# Nanobody mutations against a DUF1249 domain-containing protein

Target, a DUF1249 domain-containing protein from Gammaproteobacteria: MSHTIQRRHIHDLRRLHEVNYQLVMQLIPDMLNMGDAAVSRVREGDDLHLQIIERSPYTTALSLTHHFQAGSIRLPVPDLWLRVYHDVCVAEAIAQLDGNSPAHARAYDWHEGLDTDIKRKLNIFTEKWLRHCLQQGHSFHS

Starting nanobody (VHH): QVQLVESGGGLVQAGGSLRLSCAASGSTDDNWAEGWYRQAPGKQRELVAAIFLGGSTKYADSVKGRFTLSRDNAKNTVYLQMNSLKPEDTAVYYCNVVPLGQYWGQGTQVTVSS

Predicted structure:
Amino acid sequence: MSHTIQRRHIHDLRRLHEVNYQLVMQLIPDMLNMGDAAVSRVREGDDLHLQIIERSPYTTALSLTHHFQAGSIRLPVPDLWLRVYHDVCVAEAIAQLDGNSPAHARAYDWHEGLDTDIKRKLNIFTEKWLRHCLQQGHSFHS
Amino acid sequence: QVQLVESGGGLVQAGGSLRLSCAASGSTDDNWAEGWYRQAPGKQRELVAAIFLGGSTKYADSVKGRFTLSRDNAKNTVYLQMNSLKPEDTAVYYCNVVPLGQYWGQGTQVTVSS
């Protein structure tokens, strides 16, 4: 009871998914009508790569990845799989792609016992990263 | 901002072991990845090992089975346990963290004598 939760009230998972939906639809406004792959380039920043993984009547699964230019060095960079639920206006980060194919990430689901603390941390990172991408001027227009 | 303090390098004979530490300050709860890179003289910097936000790890083929990456969340520290060291492991080892950008430590020298 002595712990304050004021630092964490903005990290309510349900609200975080609602905020992430707003951010991802701001980043990808034509999500429902665009092709399955795109790149956003900005003057002073890393390229942002989009891949649509699945399209269903009310959901879209996609990946977002930065590509750093570092010569021949492959860096561990953000590489997220997101599921967007258009009917309820939420988006959740559901997998961290660590060089595995999206097929492995598709087999991984919330109900497979994923640690709730890991889910929360992943979606907190996702909010910060989406805001960062938007602030850099990234956008995917069709 | 993230500050990184690397330690644990040194001189060791082939077949020996070293444990590198990278202590991070600042916000690390939302880092995408943390890990180690190395650069030998005249070579490009290469990935050695990385641990991602969700706990999965990735290792360079040349170190699989010999090196182990671990994280102590209470100390905000990533460790690289290096066993069965070979002369070709000689390099400066750099700690790297990936929050919204890339952060690097100053590097720690590892020298493996035959």

The target site included strand residues F68, L75, V77 to L80 and Q96, loop residue D98, and helical residues from W110 to H132. Both chains are numbered sequentially, with no antibody scheme.

All structures and binding outcomes here were computed, not measured. Each trial mutated the baseline, meaning the best nanobody so far, and was compared with it.

## Trial 1: F52I

With F52I in the nanobody, predicted affinity fell. In CDR2, F52 had rested against target Q96 and D98. The mutant could not be placed reliably, so its contacts are unknown, but branched isoleucine may have been a poor substitute for a flat ring.

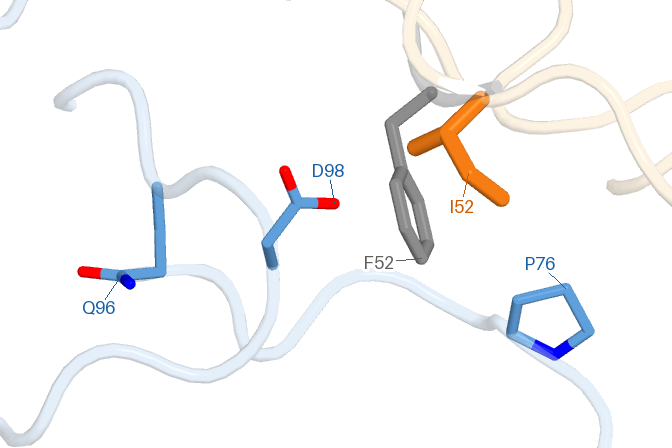
F52I near target P76, Q96 and D98, with the old side chain gray, the new one orange and target residues blue. Only one of the repeated predictions is pictured each time, with dashes for its possible hydrogen bonds; the text goes by what most predictions agree on, which may be fewer bonds.

## Trial 2: D29E and L100G

D29E with L100G made predicted binding deteriorate. D29 in CDR1 had only grazed target K121, whereas L100 in CDR3 had lain against target K128, W129 and H132. Losing that leucine is a plausible cause, but no dependable pose emerged and the mutations were not separated.

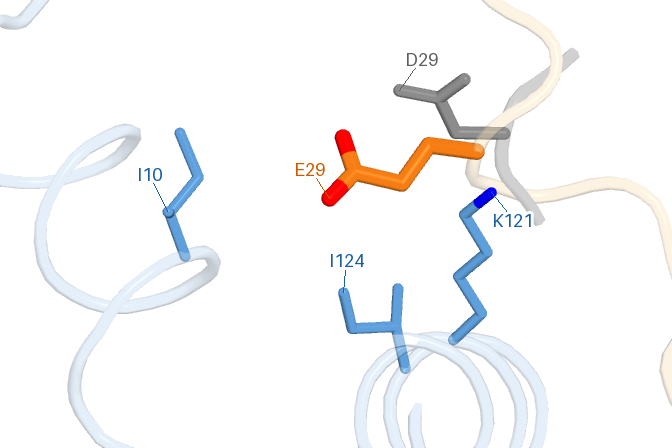
D29E near target I10, K121 and I124.

## Trial 3: L53T

Relative to the baseline, L53T was predicted to bind worse. L53 in CDR2 had packed against target K121 and L122. The mutant's pose was uncertain, though shorter, more polar threonine would presumably cover less of that surface.

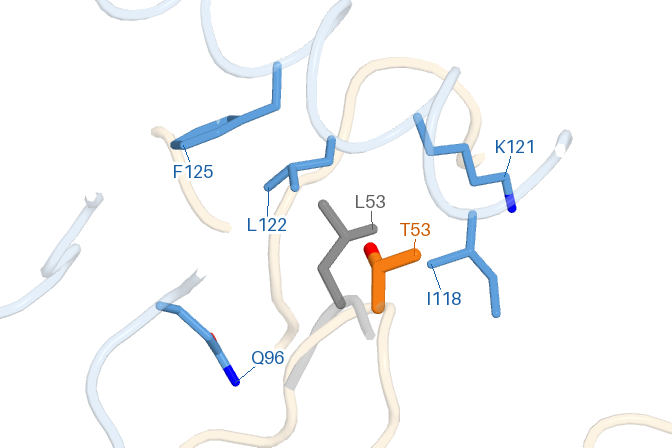
L53T near target Q96, I118, K121 and L122.

## Trial 4: L53Q

In the L53Q variant, the modelled interaction was weakened. Again there was no trustworthy pose. Glutamine has more reach than threonine but is also polar, suggesting that target L122 and the hydrocarbon stem of K121 prefer a nonpolar partner.

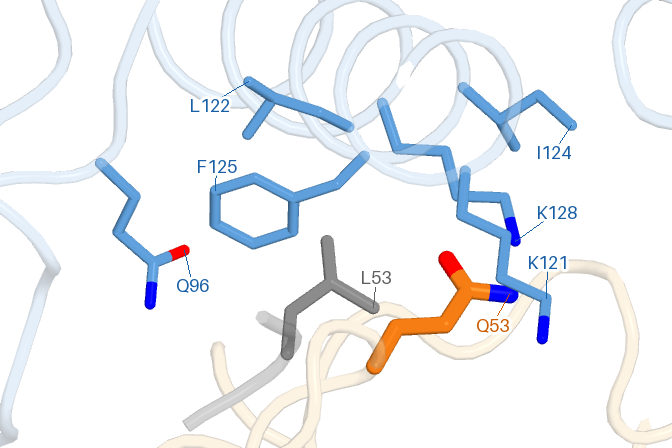
L53Q near target Q96, K121, L122 and F125.

## Trial 5: F52L and K58E

Introducing F52L and K58E gave looser predicted binding. These CDR2 mutations removed the ring beside target Q96 and D98 and reversed a charge at the edge of target D98 and G99. Lost packing or repulsion from the aspartate could have been responsible, but the mutant's placement was too uncertain to tell.

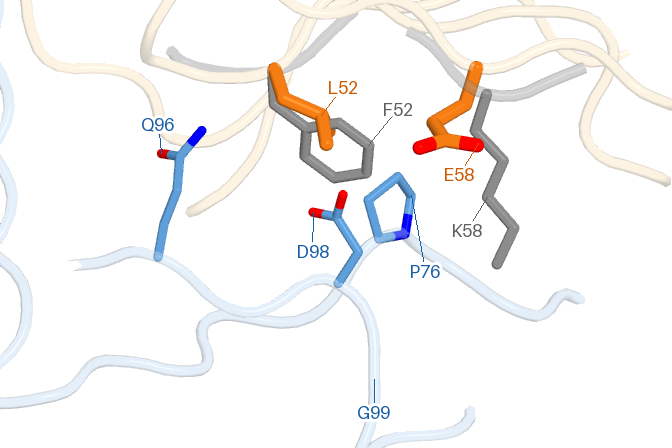
F52L and K58E near target Q96, D98 and G99.

## Trial 6: G54A

The G54A variant was predicted to bind better. Alanine kept this CDR2 position's backbone hydrogen bond to target Q96 and added packing against Q96 and W110. Its methyl group apparently filled space that glycine had left empty. G54A entered the baseline.

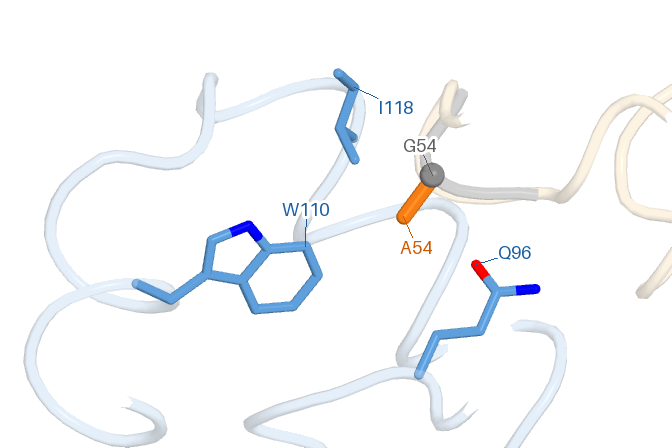
G54A near target Q96, W110 and I118.

## Trial 7: P99Q

Putting P99Q into CDR3 raised predicted affinity. Proline had only brushed target F125, and glutamine made similarly faint contact with F125 and P78. Next door, nanobody V98 gained packing against target P76, so lifting proline's backbone constraint may have let the loop settle. P99Q was carried forward.

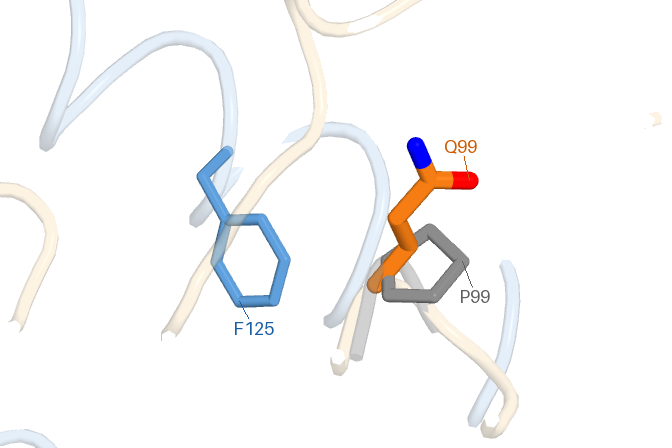
P99Q near target F125.

## Trial 8: A54P

With A54P, computed binding declined. Proline met target I118 but gave up the W110 contact and the backbone hydrogen bond to Q96. Nanobody W32 also lost its backbone bond to target Q96, and CDR3 lost packing on target P76 and L75. Proline is rigid and has no amide hydrogen, which likely suited this bonded turn poorly.

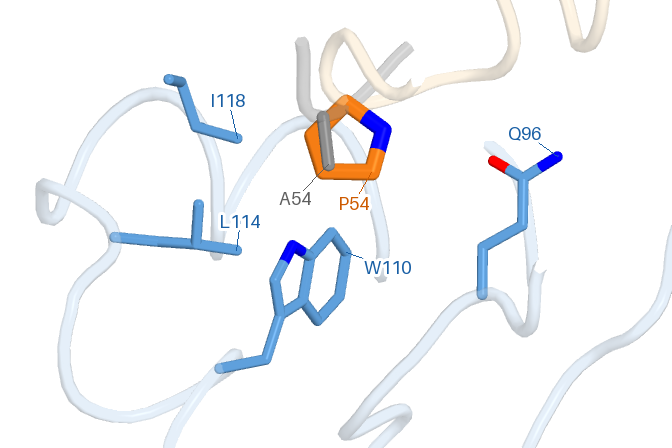
A54P near target Q96, W110 and I118.

## Trial 9: Q99G

Q99G was expected to bind about as well as the baseline. Glycine skimmed target P78 and F125 as glutamine had, while nanobody D30 and V98 lost packing on target K128 and P76, respectively. The earlier gain therefore seemed to come from removing proline, with neither glutamine's side chain nor the P76 contact essential. Q99 stayed.

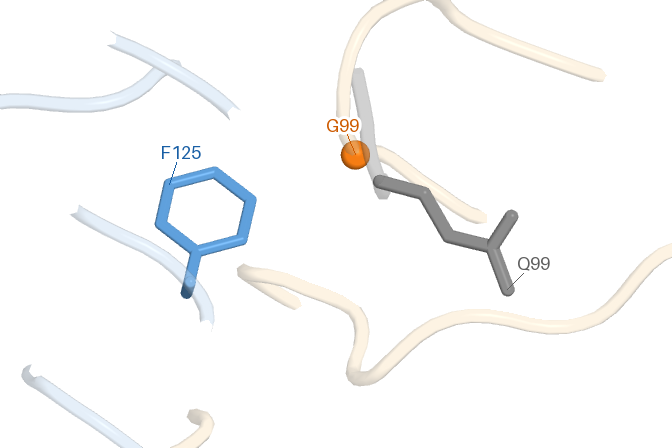
Q99G near target F125.

## Trial 10: K58N and Q102L

In the variant with K58N and Q102L, the predicted interaction was preserved. N58 replaced a marginal contact with a hydrogen bond to the backbone of target D98. In CDR3, L102 lay against target F68 and L75, as glutamine had, while framework Y37 lost contact with target P76. Neither mutation was kept.

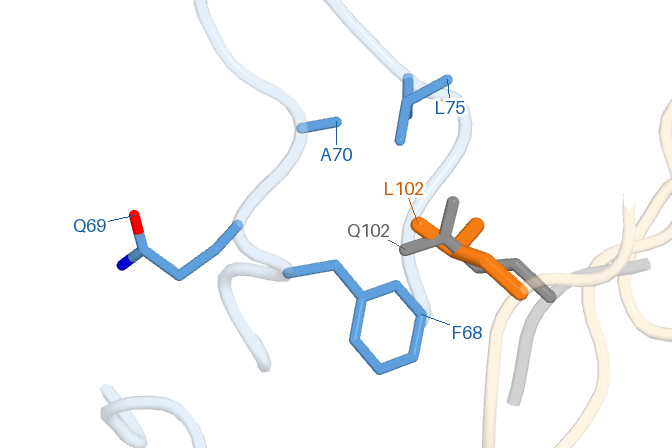
Q102L near target F68, A70 and L75.

## Trial 11: N96D and L100Y

Introducing N96D and L100Y into CDR3 loosened modelled binding. Nanobody position 96 had no stable target contact before or after. Y100 added target K128 to leucine's partners, F125, W129 and H132, but packing on target P76 and L75 was lost elsewhere. The larger ring may have displaced the loop, though the new aspartate could also have mattered.

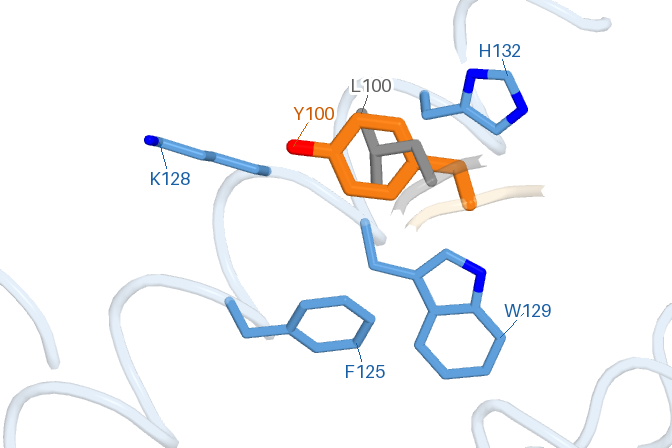
L100Y near target F125, K128, W129 and H132.

## Trial 12: W32F and S56I

The variant with W32F and S56I was predicted to bind worse. In CDR1, W32 had spanned target V77 to L80, Q96, L122 and F125, hydrogen bonding to the V77 backbone and, through its own backbone, to Q96. Phenylalanine kept much of the packing but neither bond. In CDR2, position 56 traded a faint contact with target D98 for one with I118, and A54 left target W110. The missing bonds are a plausible cause, although S56I may have contributed.

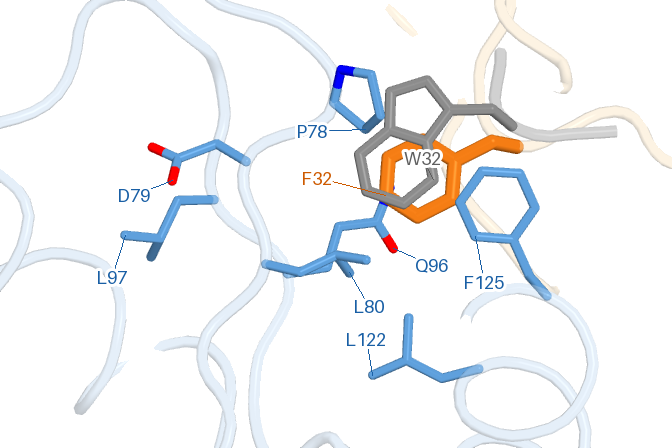
W32F near target P78, L80, Q96, L122 and F125.

## Trial 13: T57F

When T57F was put into CDR2, predicted affinity held. Neither residue engaged the target steadily, which probably explains the tolerance. The salt bridge to target K128 passed from nanobody D30 to D29, and A54 lost its contact with target W110. T57F was not retained.

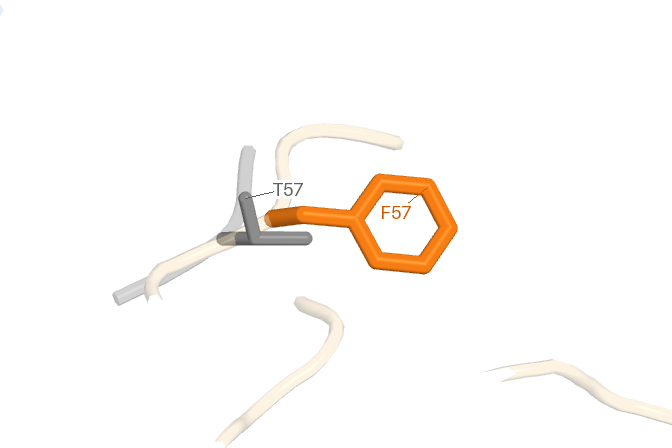
T57F, with no target residue close enough to be drawn.

## Trial 14: W32K

W32K caused a large deterioration in predicted binding. Lysine held none of tryptophan's contacts and the nanobody shifted on the target, with D29 replacing D30 opposite target K128. A flexible, charged side chain apparently could not stand in for a ring among target P78, L80 and F125.

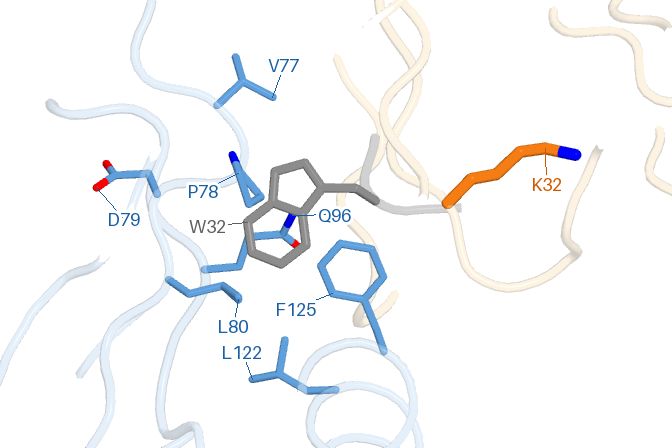
W32K near target P78, D79, L80, Q96 and F125.

## Trial 15: W32Y and Q102L

Relative to the baseline, W32Y with Q102L was predicted to bind better. Tyrosine packed less widely than tryptophan but kept target P78, L80, Q96 and F125, along with the backbone bond to Q96. It exchanged the hydrogen bond to target V77 for bonds to the D79 and L97 backbones, which phenylalanine's bare ring could not make. L102 still covered target F68 and L75, and nanobody V98 gained target V77 and P78. Neither mutation was tested alone, so the credit stayed with the pair, and both entered the baseline.

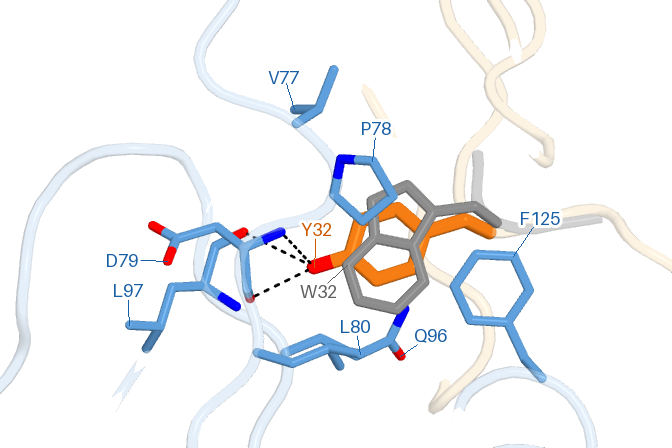
W32Y near target P78, D79, L80, Q96, L97 and F125.

## Trial 16: L53Y and L100H

In the variant with L53Y and L100H, the computed interaction was greatly weakened. Y53 reached target I118 and kept K121, but lost L122 and the backbone bond to Q96. H100 retained only target H132, leaving F125 and W129. Both leucines had probably fitted the helical surface better than these polar rings, though their shares of the loss are unknown.

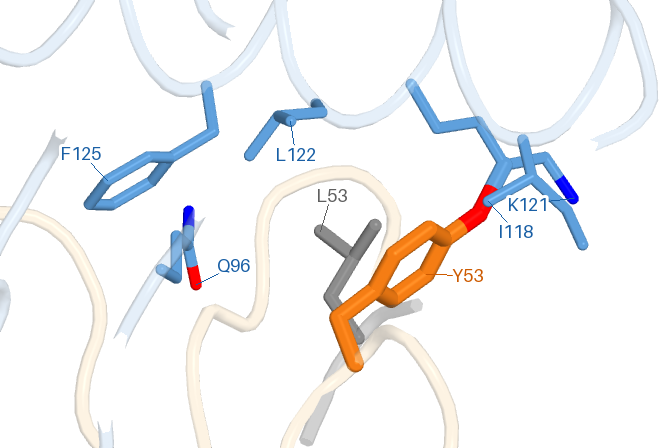
L53Y near target Q96, I118, K121 and L122.

## Trial 17: Y32D

Introducing Y32D gave far looser predicted binding. Aspartate still touched target P78 and F125 and hydrogen bonded to Q96, but lost L80 and the bonds to the D79 and L97 backbones. Nanobody L100 also left target F125. The short side chain probably underfilled the site while placing a charge among nonpolar residues.

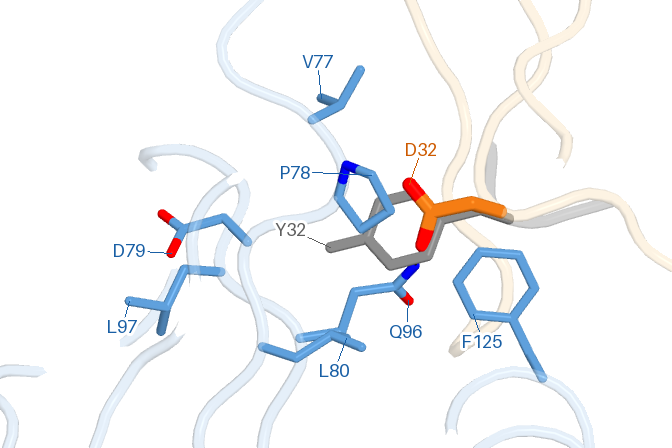
Y32D near target P78, D79, L80, Q96, L97 and F125.

## The best design

The best design came from trial 15 and carried W32Y, G54A, P99Q and Q102L. It was predicted to bind far better than the starting nanobody, with moderate confidence in the modelled interface.

Final sequence: QVQLVESGGGLVQAGGSLRLSCAASGSTDDNYAEGWYRQAPGKQRELVAAIFLAGSTKYADSVKGRFTLSRDNAKNTVYLQMNSLKPEDTAVYYCNVVQLGLYWGQGTQVTVSS

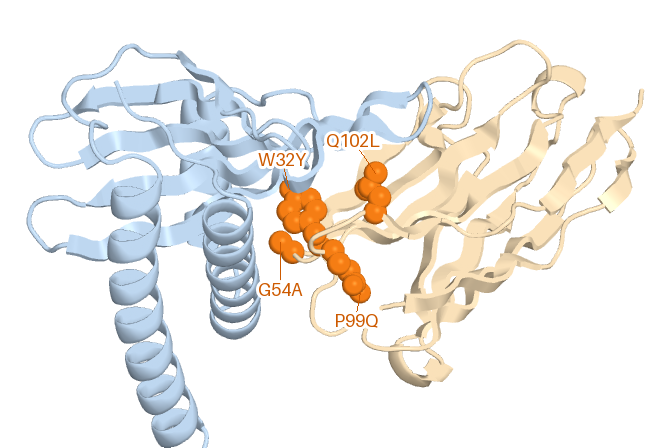
The final complex, with the target pale blue, the nanobody pale orange and side chains that differ from the start as orange spheres.

## What the target wants

The predictions favored an aromatic anchor with a hydrogen bond donor at nanobody position 32, set among target P78, L80, Q96 and F125. The best design used tyrosine, and either charge was very costly.

In CDR2, they favored F52 beside target D98, L53 against target K121 and L122, and a small alanine at 54 facing target W110, with the backbones of 53 and 54 bonded to target Q96. Nanobody K58 and D30 supplied salt bridges to target D98 and K128, respectively, though neither was shown to be essential.

In CDR3, the favored design placed V98 on target V77 and P78, L100 on target F125, W129 and H132, and L102 on target F68 and L75. Every replacement of L100 fared worse, although each came with a second mutation.

The predictions argued against charge at nanobody position 32, aliphatic replacements at 52, polar residues at 53, and proline at 54 or 99.